# Editing a nanobody against the translation repressor RelE

Target, the translation repressor RelE from Alphaproteobacteria: MNKPFWKVVFTTKSEKTFFKLEVKVQKQIQGYLRTKIATSMNPRRLGKPLSGKLSGFWRYRVGDYRLICSIQDDELIVLMVTIGHRKDIYH

Starting nanobody, numbered sequentially along the chain: QVKLEESGGGLVQAGGSLRLSCAASGRTSSIYTTGWFRQTPGKERELVAAIRWRSGRTHYADSVKGRFTISRDNAKSTVYLQMNSLKPEDTAVYYCAAAIRGSPKDYWGPGTQVTVSS

All structures and binding effects described here are computed, and none has been tested by experiment.

Trial 1. The nanobody edits Tyr32Phe in CDR1, Ala50Gly in CDR2 and Arg101Lys in CDR3 are together predicted to impair binding severely. In the parent sequence, meaning the best design so far, Tyr32 rests against target Trp6, Asp73 and Leu76, Ala50 touches target Phe5, and Arg101 forms a salt bridge with target Asp74. The variant cannot be placed reliably on the target, so no single edit can be blamed. None is kept.

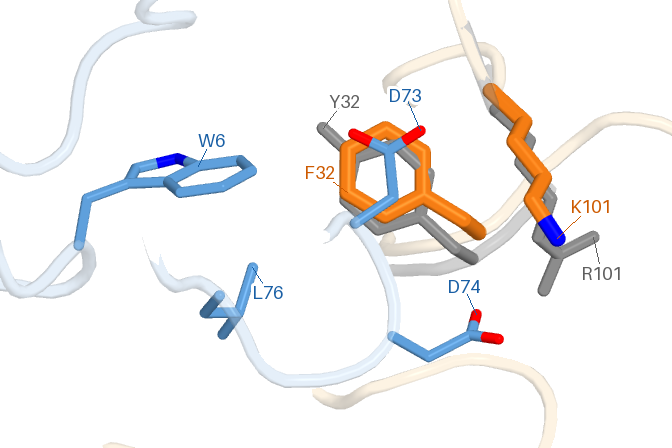
Tyr32Phe and Arg101Lys, with old side chains in gray, new ones in orange, and target Trp6, Asp73, Asp74 and Leu76 in blue. Here and below, any dashes link polar atoms that lie close in one sampled model; only those that persist from model to model count as bonds in the text.

Trial 2. Asp106His, in CDR3, comes out far behind in the prediction. The aspartate lies against Asn42, in a target loop, and hydrogen-bonds to it, whereas the variant has no dependable binding pose. A bulkier, mostly neutral ring may be a poor substitute for a carboxylate beside that amide. Asp106 stays.

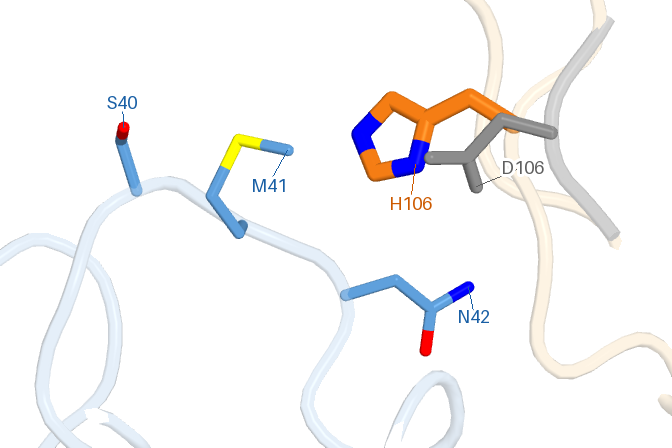
Asp106His laid onto the parent's pose, beside target Ser40, Met41 and Asn42.

Trial 3. With His59Met in CDR2, the nanobody is predicted to bind much worse. Methionine keeps the histidine's contact with target Phe5 and also reaches target Lys3, but Leu47 in the nanobody framework loses its contact with Phe5. These modest changes do not explain so large a drop. The edit is discarded.

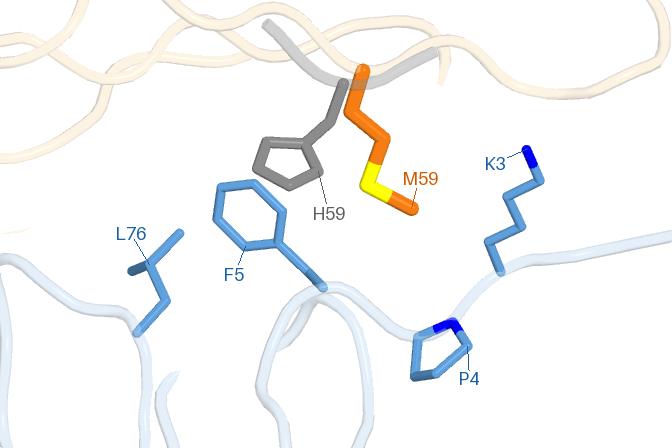
His59Met with target Lys3, Pro4, Phe5 and Leu76.

Trial 4. The pair Ala50Gly and Arg101Lys is far inferior by the score. Glycine removes the methyl group that meets target Phe5, and lysine offers target Asp74 the same charge with fewer hydrogen-bond donors, though the new contacts are too uncertain to read. The pair is rejected, and it shows that a loss like that of trial 1 does not require Tyr32Phe.

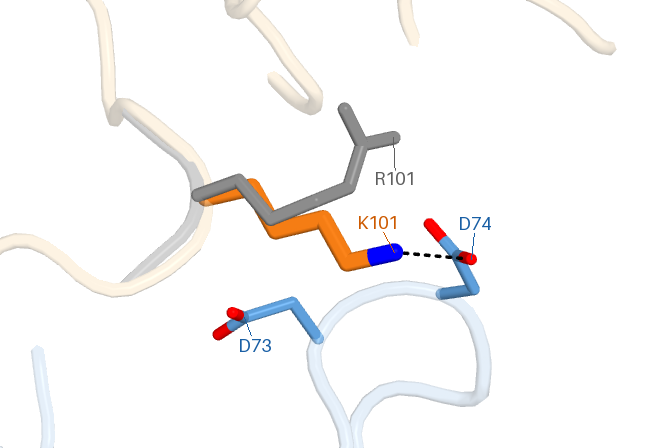
Arg101Lys near target Asp73 and Asp74.

Trial 5. Combining His59Ile with Pro104Gln in CDR3 is predicted to impair binding greatly. In the parent sequence, His59 touches target Phe5, while Pro104 leans on target Arg44 and makes a backbone hydrogen bond to target Asn42. The variant has no trustworthy pose. Losing proline's rigidity could loosen CDR3, but the two edits are not separated here, and both are dropped.

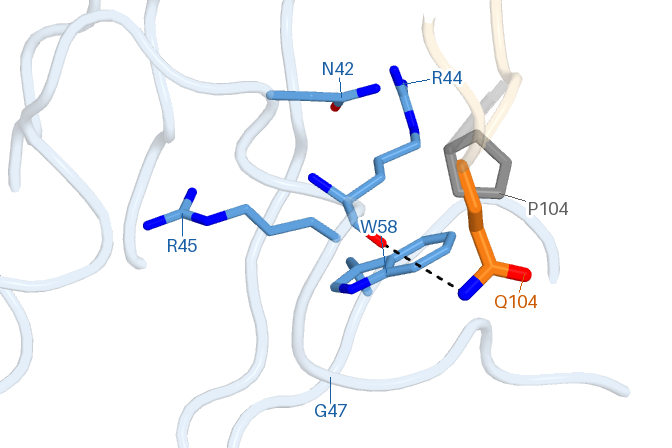
Pro104Gln among target Asn42, Arg44, Arg45 and Trp58.

Trial 6. Arg101Asn alone is predicted to bind far worse. Short, neutral asparagine cannot reproduce the salt bridge to target Asp74, and the model finds no convincing placement for the nanobody. This suggests that a long, positive side chain matters opposite this acidic helical turn. Arg101 is retained.

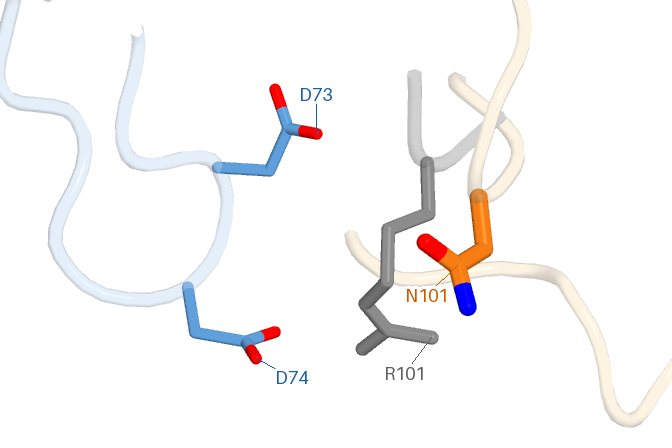
Arg101Asn superimposed on the parent's pose, with target Asp73 and Asp74.

Trial 7. Arg52Gln, in CDR2, is predicted to improve binding. The arginine only rests against Leu76, on a target strand. Glutamine preserves that contact and adds a hydrogen bond to the backbone of target Asp74, probably because its shorter side chain puts an amide at a suitable distance. Nanobody His59 also gains a hydrogen bond to the backbone of target Lys3, while Leu47 parts from target Phe5. The edit enters the parent sequence.

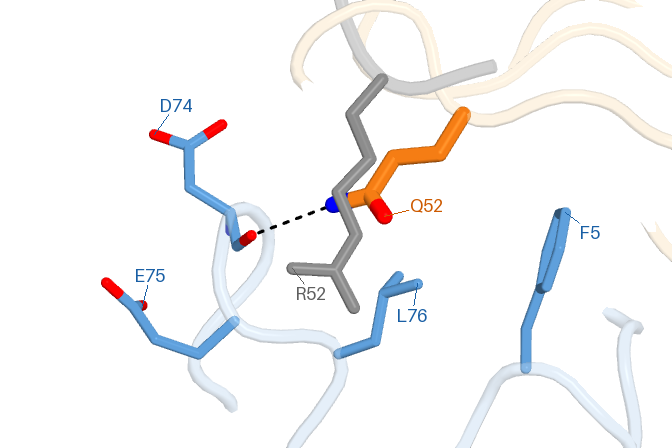
Arg52Gln with target Phe5, Asp74, Glu75 and Leu76.

Trial 8. Arg54Lys in CDR2 and Ala99Pro in CDR3 together come out ahead in the prediction. Position 54 gives up steady contact with target Asp74, while proline meets target Asn42 where alanine had no lasting partner. Elsewhere in the nanobody, Tyr32 gains a hydrogen bond to target Asp73 and Thr33 reaches target Leu76. Proline may steady CDR3, although neither edit can be credited separately. Both are carried forward alongside Gln52.

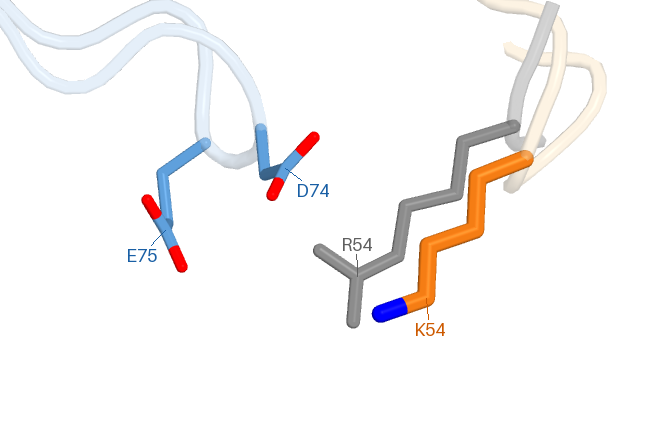
Arg54Lys near target Asp74 and Glu75.

Trial 9. A variant with Tyr32Lys, Arg57Trp in CDR2 and Ser103Gln in CDR3 is far inferior by the score. The edits put three sites at risk: the Tyr32 ring against target Trp6, Asp73 and Leu76, the Arg57 hydrogen bond to the backbone of target Phe5, and the Ser103 backbone hydrogen bond to target Asn42. Without a reliable pose, the cause remains unresolved. The parent sequence stands.

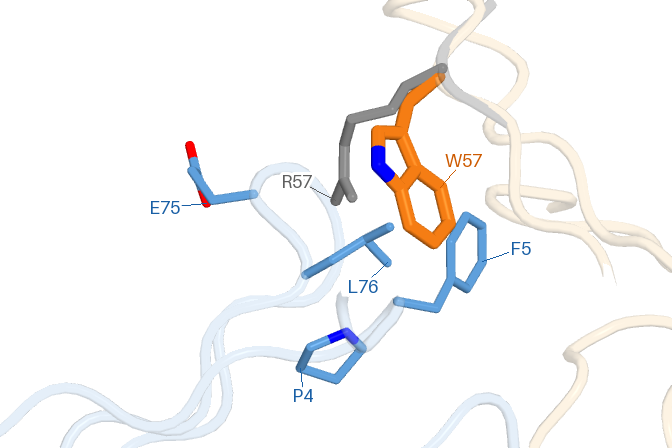
Arg57Trp laid onto the parent's pose, with target Pro4, Phe5, Glu75 and Leu76.

Trial 10. Ser103Gly is predicted to impair binding sharply. Serine bonds to target Asn42 through the backbone, which glycine could in principle also do, yet the variant has no well-defined position on the target. Glycine's extra flexibility may make the required loop shape harder to hold, so a side chain can matter even where the backbone makes the contact. Ser103 stays.

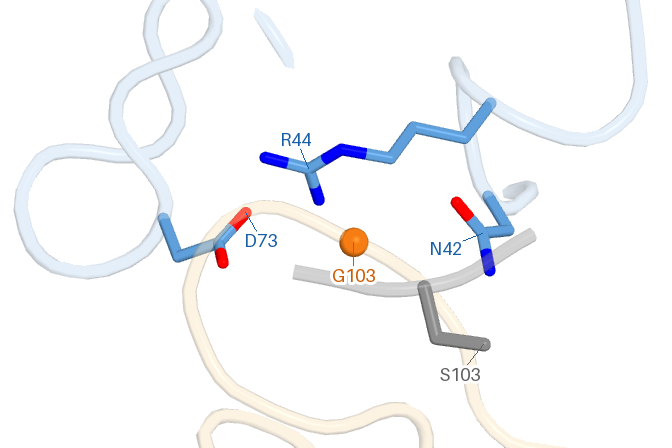
Ser103Gly overlaid on the parent's pose, near target Asn42, Arg44 and Asp73.

Trial 11. With Tyr32Ala, the nanobody is predicted to bind worse. Tyrosine covers target Trp6, Asp73 and Leu76 and hydrogen-bonds to Asp73, whereas alanine merely touches Asp73. Nanobody Thr33 also loses target Leu76, and Gly102 loses its backbone hydrogen bond to target Asp73. A methyl group seems too small to cover this partly hydrophobic patch, and the edit is dropped.

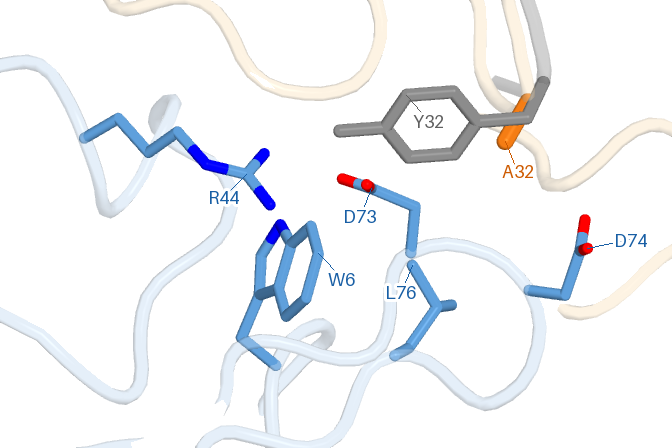
Tyr32Ala facing target Trp6, Arg44, Asp73, Asp74 and Leu76.

Trial 12. The CDR3 edits Pro99Ala, Gly102Pro and Asp106Ser come out far behind in the prediction. In the parent sequence, Pro99 and Asp106 both engage target Asn42, and the Gly102 backbone bonds to target Asp73. Proline at 102 would restrict that backbone and remove its amide hydrogen, but this is only one possible cause, since the edits come together and yield no credible pose. None is adopted.

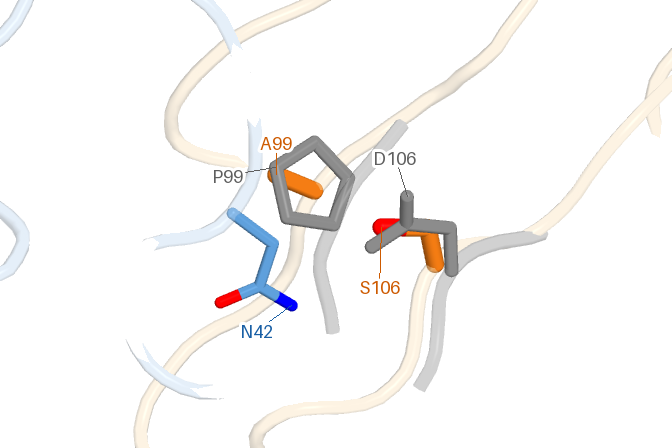
Pro99Ala and Asp106Ser placed on the parent's pose, around target Asn42.

Trial 13. Tyr32Phe with Ala50Thr is inferior by the score. Phenylalanine still covers target Trp6, Asp73 and Leu76 but lacks the hydroxyl that bonds to Asp73, and threonine still meets target Phe5. Nanobody Gln52, Arg57 and Tyr60 lose hydrogen bonds to target Asp74, Phe5 and Asn2, respectively. The branched threonine may nudge CDR2 out of place, though its effect is not isolated. Both edits are set aside.

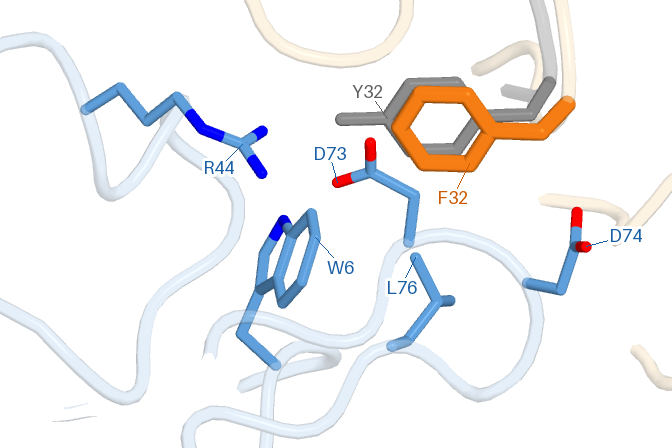
Tyr32Phe beside target Trp6, Arg44, Asp73, Asp74 and Leu76.

Trial 14. Pro104Ile is predicted to bind much worse. Proline sits against target Arg44 and Trp58 while its backbone bonds to target Asn42, and with isoleucine the pose becomes uncertain. A hydrophobic side chain is apparently not enough. As trial 5 also suggests, the loop may depend on the bend that proline imposes, and Pro104 remains.

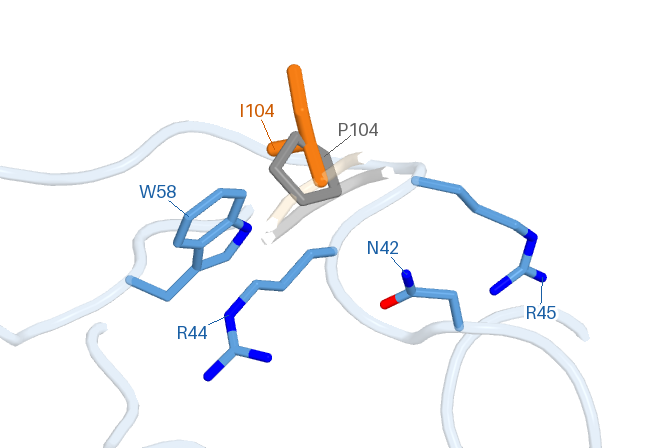
Pro104Ile with target Asn42, Arg44, Arg45 and Trp58.

Trial 15. Together, Pro99Val and Gly102Ser are predicted to impair binding heavily. They alter the residues that touch target Asn42 and bond to target Asp73, respectively, and no dependable new contacts emerge. Valine relaxes a backbone constraint while serine disfavors angles open to glycine, so either could reshape CDR3. Neither is kept.

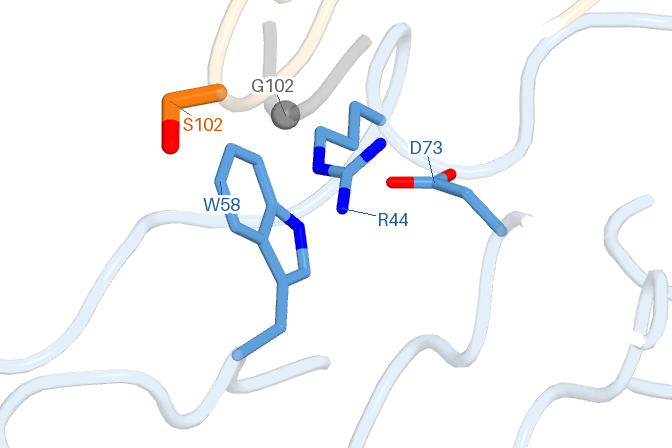
Gly102Ser near target Arg44, Trp58 and Asp73.

Trial 16. The combination of Arg57Phe, His59Asp and Gly102Tyr is far inferior by the score. Phe57 rests on target Phe5 instead of bonding to its backbone. Asp59 only grazes the target, where histidine hydrogen-bonds to Asn2, Ser40 and the Lys3 backbone. Tyr102 brushes target Arg44 and Asp73 without glycine's backbone bond. The nanobody shifts, and its Gln52, Tyr60 and Pro104 also lose hydrogen bonds, suggesting that the new side chains collectively do not fit the original pose. All are rejected.

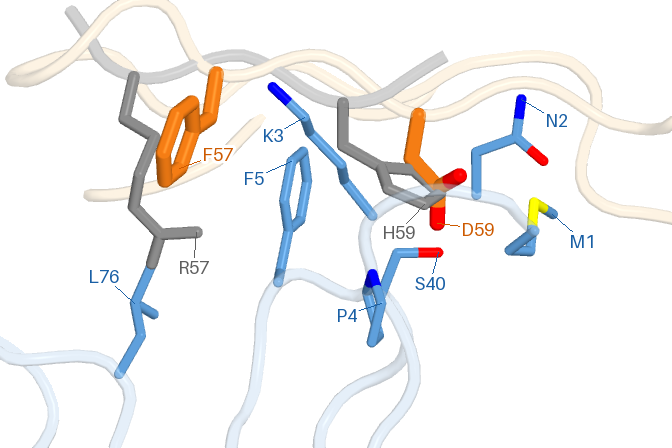
His59Asp and Arg57Phe with target Asn2, Lys3, Pro4, Phe5, Ser40 and Leu76.

Trial 17. Asp106Leu comes out far behind in the prediction. Leucine branches like aspartate, but its side chain cannot hydrogen-bond to target Asn42, and the variant lacks a reliable pose. Taken with the histidine in trial 2, this points to a need for a compact hydrogen-bond acceptor, perhaps a charged one. Asp106 is retained.

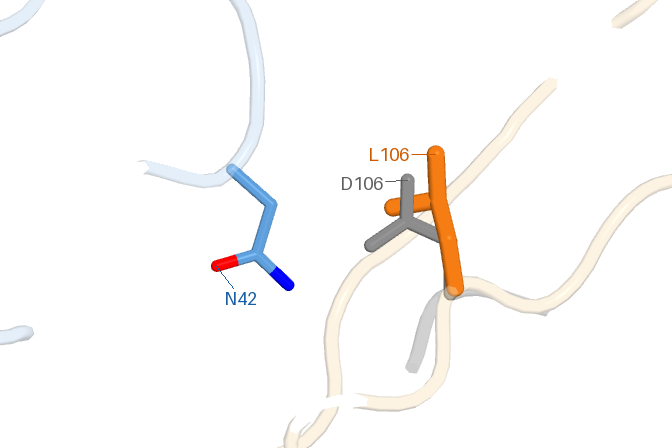
Asp106Leu laid onto the parent's pose, next to target Asn42.

Trial 18. His59Ile by itself is predicted to leave binding about the same. Isoleucine gives up histidine's hydrogen bonds but lies against target Phe5 and Ser40. Nanobody Lys54 gains a salt bridge to target Glu75, while Thr33 and Tyr60 lose contacts with target Leu76 and Asn2, respectively. The gains and losses may cancel. This tolerance makes Pro104Gln the likelier cause in trial 5, although the parent sequence has changed since then. His59 stays.

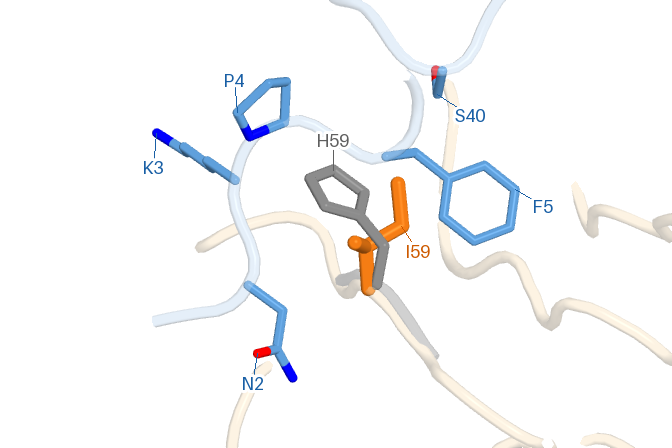
His59Ile among target Asn2, Lys3, Pro4, Phe5 and Ser40.

Trial 19. Tyr32Phe, Ala50Gly and Gln52Arg together are predicted to improve binding. Phe32 keeps the ring contacts without the hydrogen bond to target Asp73, and Gly50 only skims target Phe5. The restored Arg52 still touches target Leu76 and trades glutamine's bond to the Asp74 backbone for a salt bridge and a backbone hydrogen bond with target Glu75. Nanobody Leu47 regains target Phe5 and His59 reaches target Pro4, while Arg57, Tyr60 and Pro99 each lose a contact. Removing the methyl at position 50 may let CDR2 settle so that arginine can engage the glutamate, but no edit is tested alone here. All three are kept.

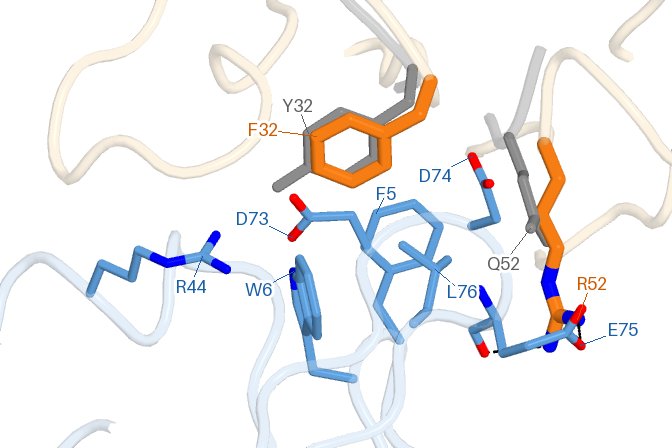
Tyr32Phe and Gln52Arg with target Phe5, Trp6, Asp73, Asp74, Glu75 and Leu76.

The design from trial 19 is the best overall and is predicted to bind far better than the starting nanobody, with a confidently modeled interface. Its net edits are Tyr32Phe, Ala50Gly, Arg54Lys and Ala99Pro, since position 52 has returned to arginine.

Final nanobody: QVKLEESGGGLVQAGGSLRLSCAASGRTSSIFTTGWFRQTPGKERELVAGIRWKSGRTHYADSVKGRFTISRDNAKSTVYLQMNSLKPEDTAVYYCAAPIRGSPKDYWGPGTQVTVSS

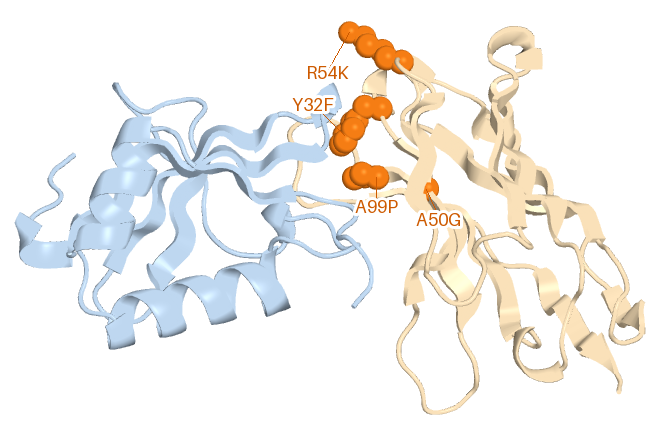
The whole final complex, with the target in pale blue, the nanobody in pale orange and the side chains that differ from the start as orange spheres.

Against RelE, the predictions favor a binder that preserves its CDR3 contacts. Gly102 bonds through the backbone to target Asp73, Ser103 and Pro104 do the same with target Asn42, and Asp106 supplies another hydrogen bond to that asparagine. Every variant that alters one of these residues is predicted to bind far worse, with single edits making the case at 103, 104 and 106. Changes to this loop's flexibility are therefore best avoided at 102 through 104, whereas proline is accommodated at 99.

Opposite the target's acidic turn, the predictions favor long, positive side chains: in the final model, Arg101 and Lys54 pair with target Asp74, and Arg52 with target Glu75. Asparagine is disfavored at 101, and even lysine is suspect, though never tested alone. Position 52 depends on its surroundings, with glutamine preferred in the starting nanobody, where arginine makes no salt bridge.

At the target's hydrophobic patches, the predictions favor an aromatic ring over alanine at nanobody position 32, covering target Trp6 and Leu76, and the hydroxyl appears dispensable. Target Phe5 is flanked by nanobody Thr33, Leu47 and His59, with a very small residue at 50. Isoleucine is tolerated at 59 in one background, while the variants carrying methionine or aspartate there are predicted to bind much worse.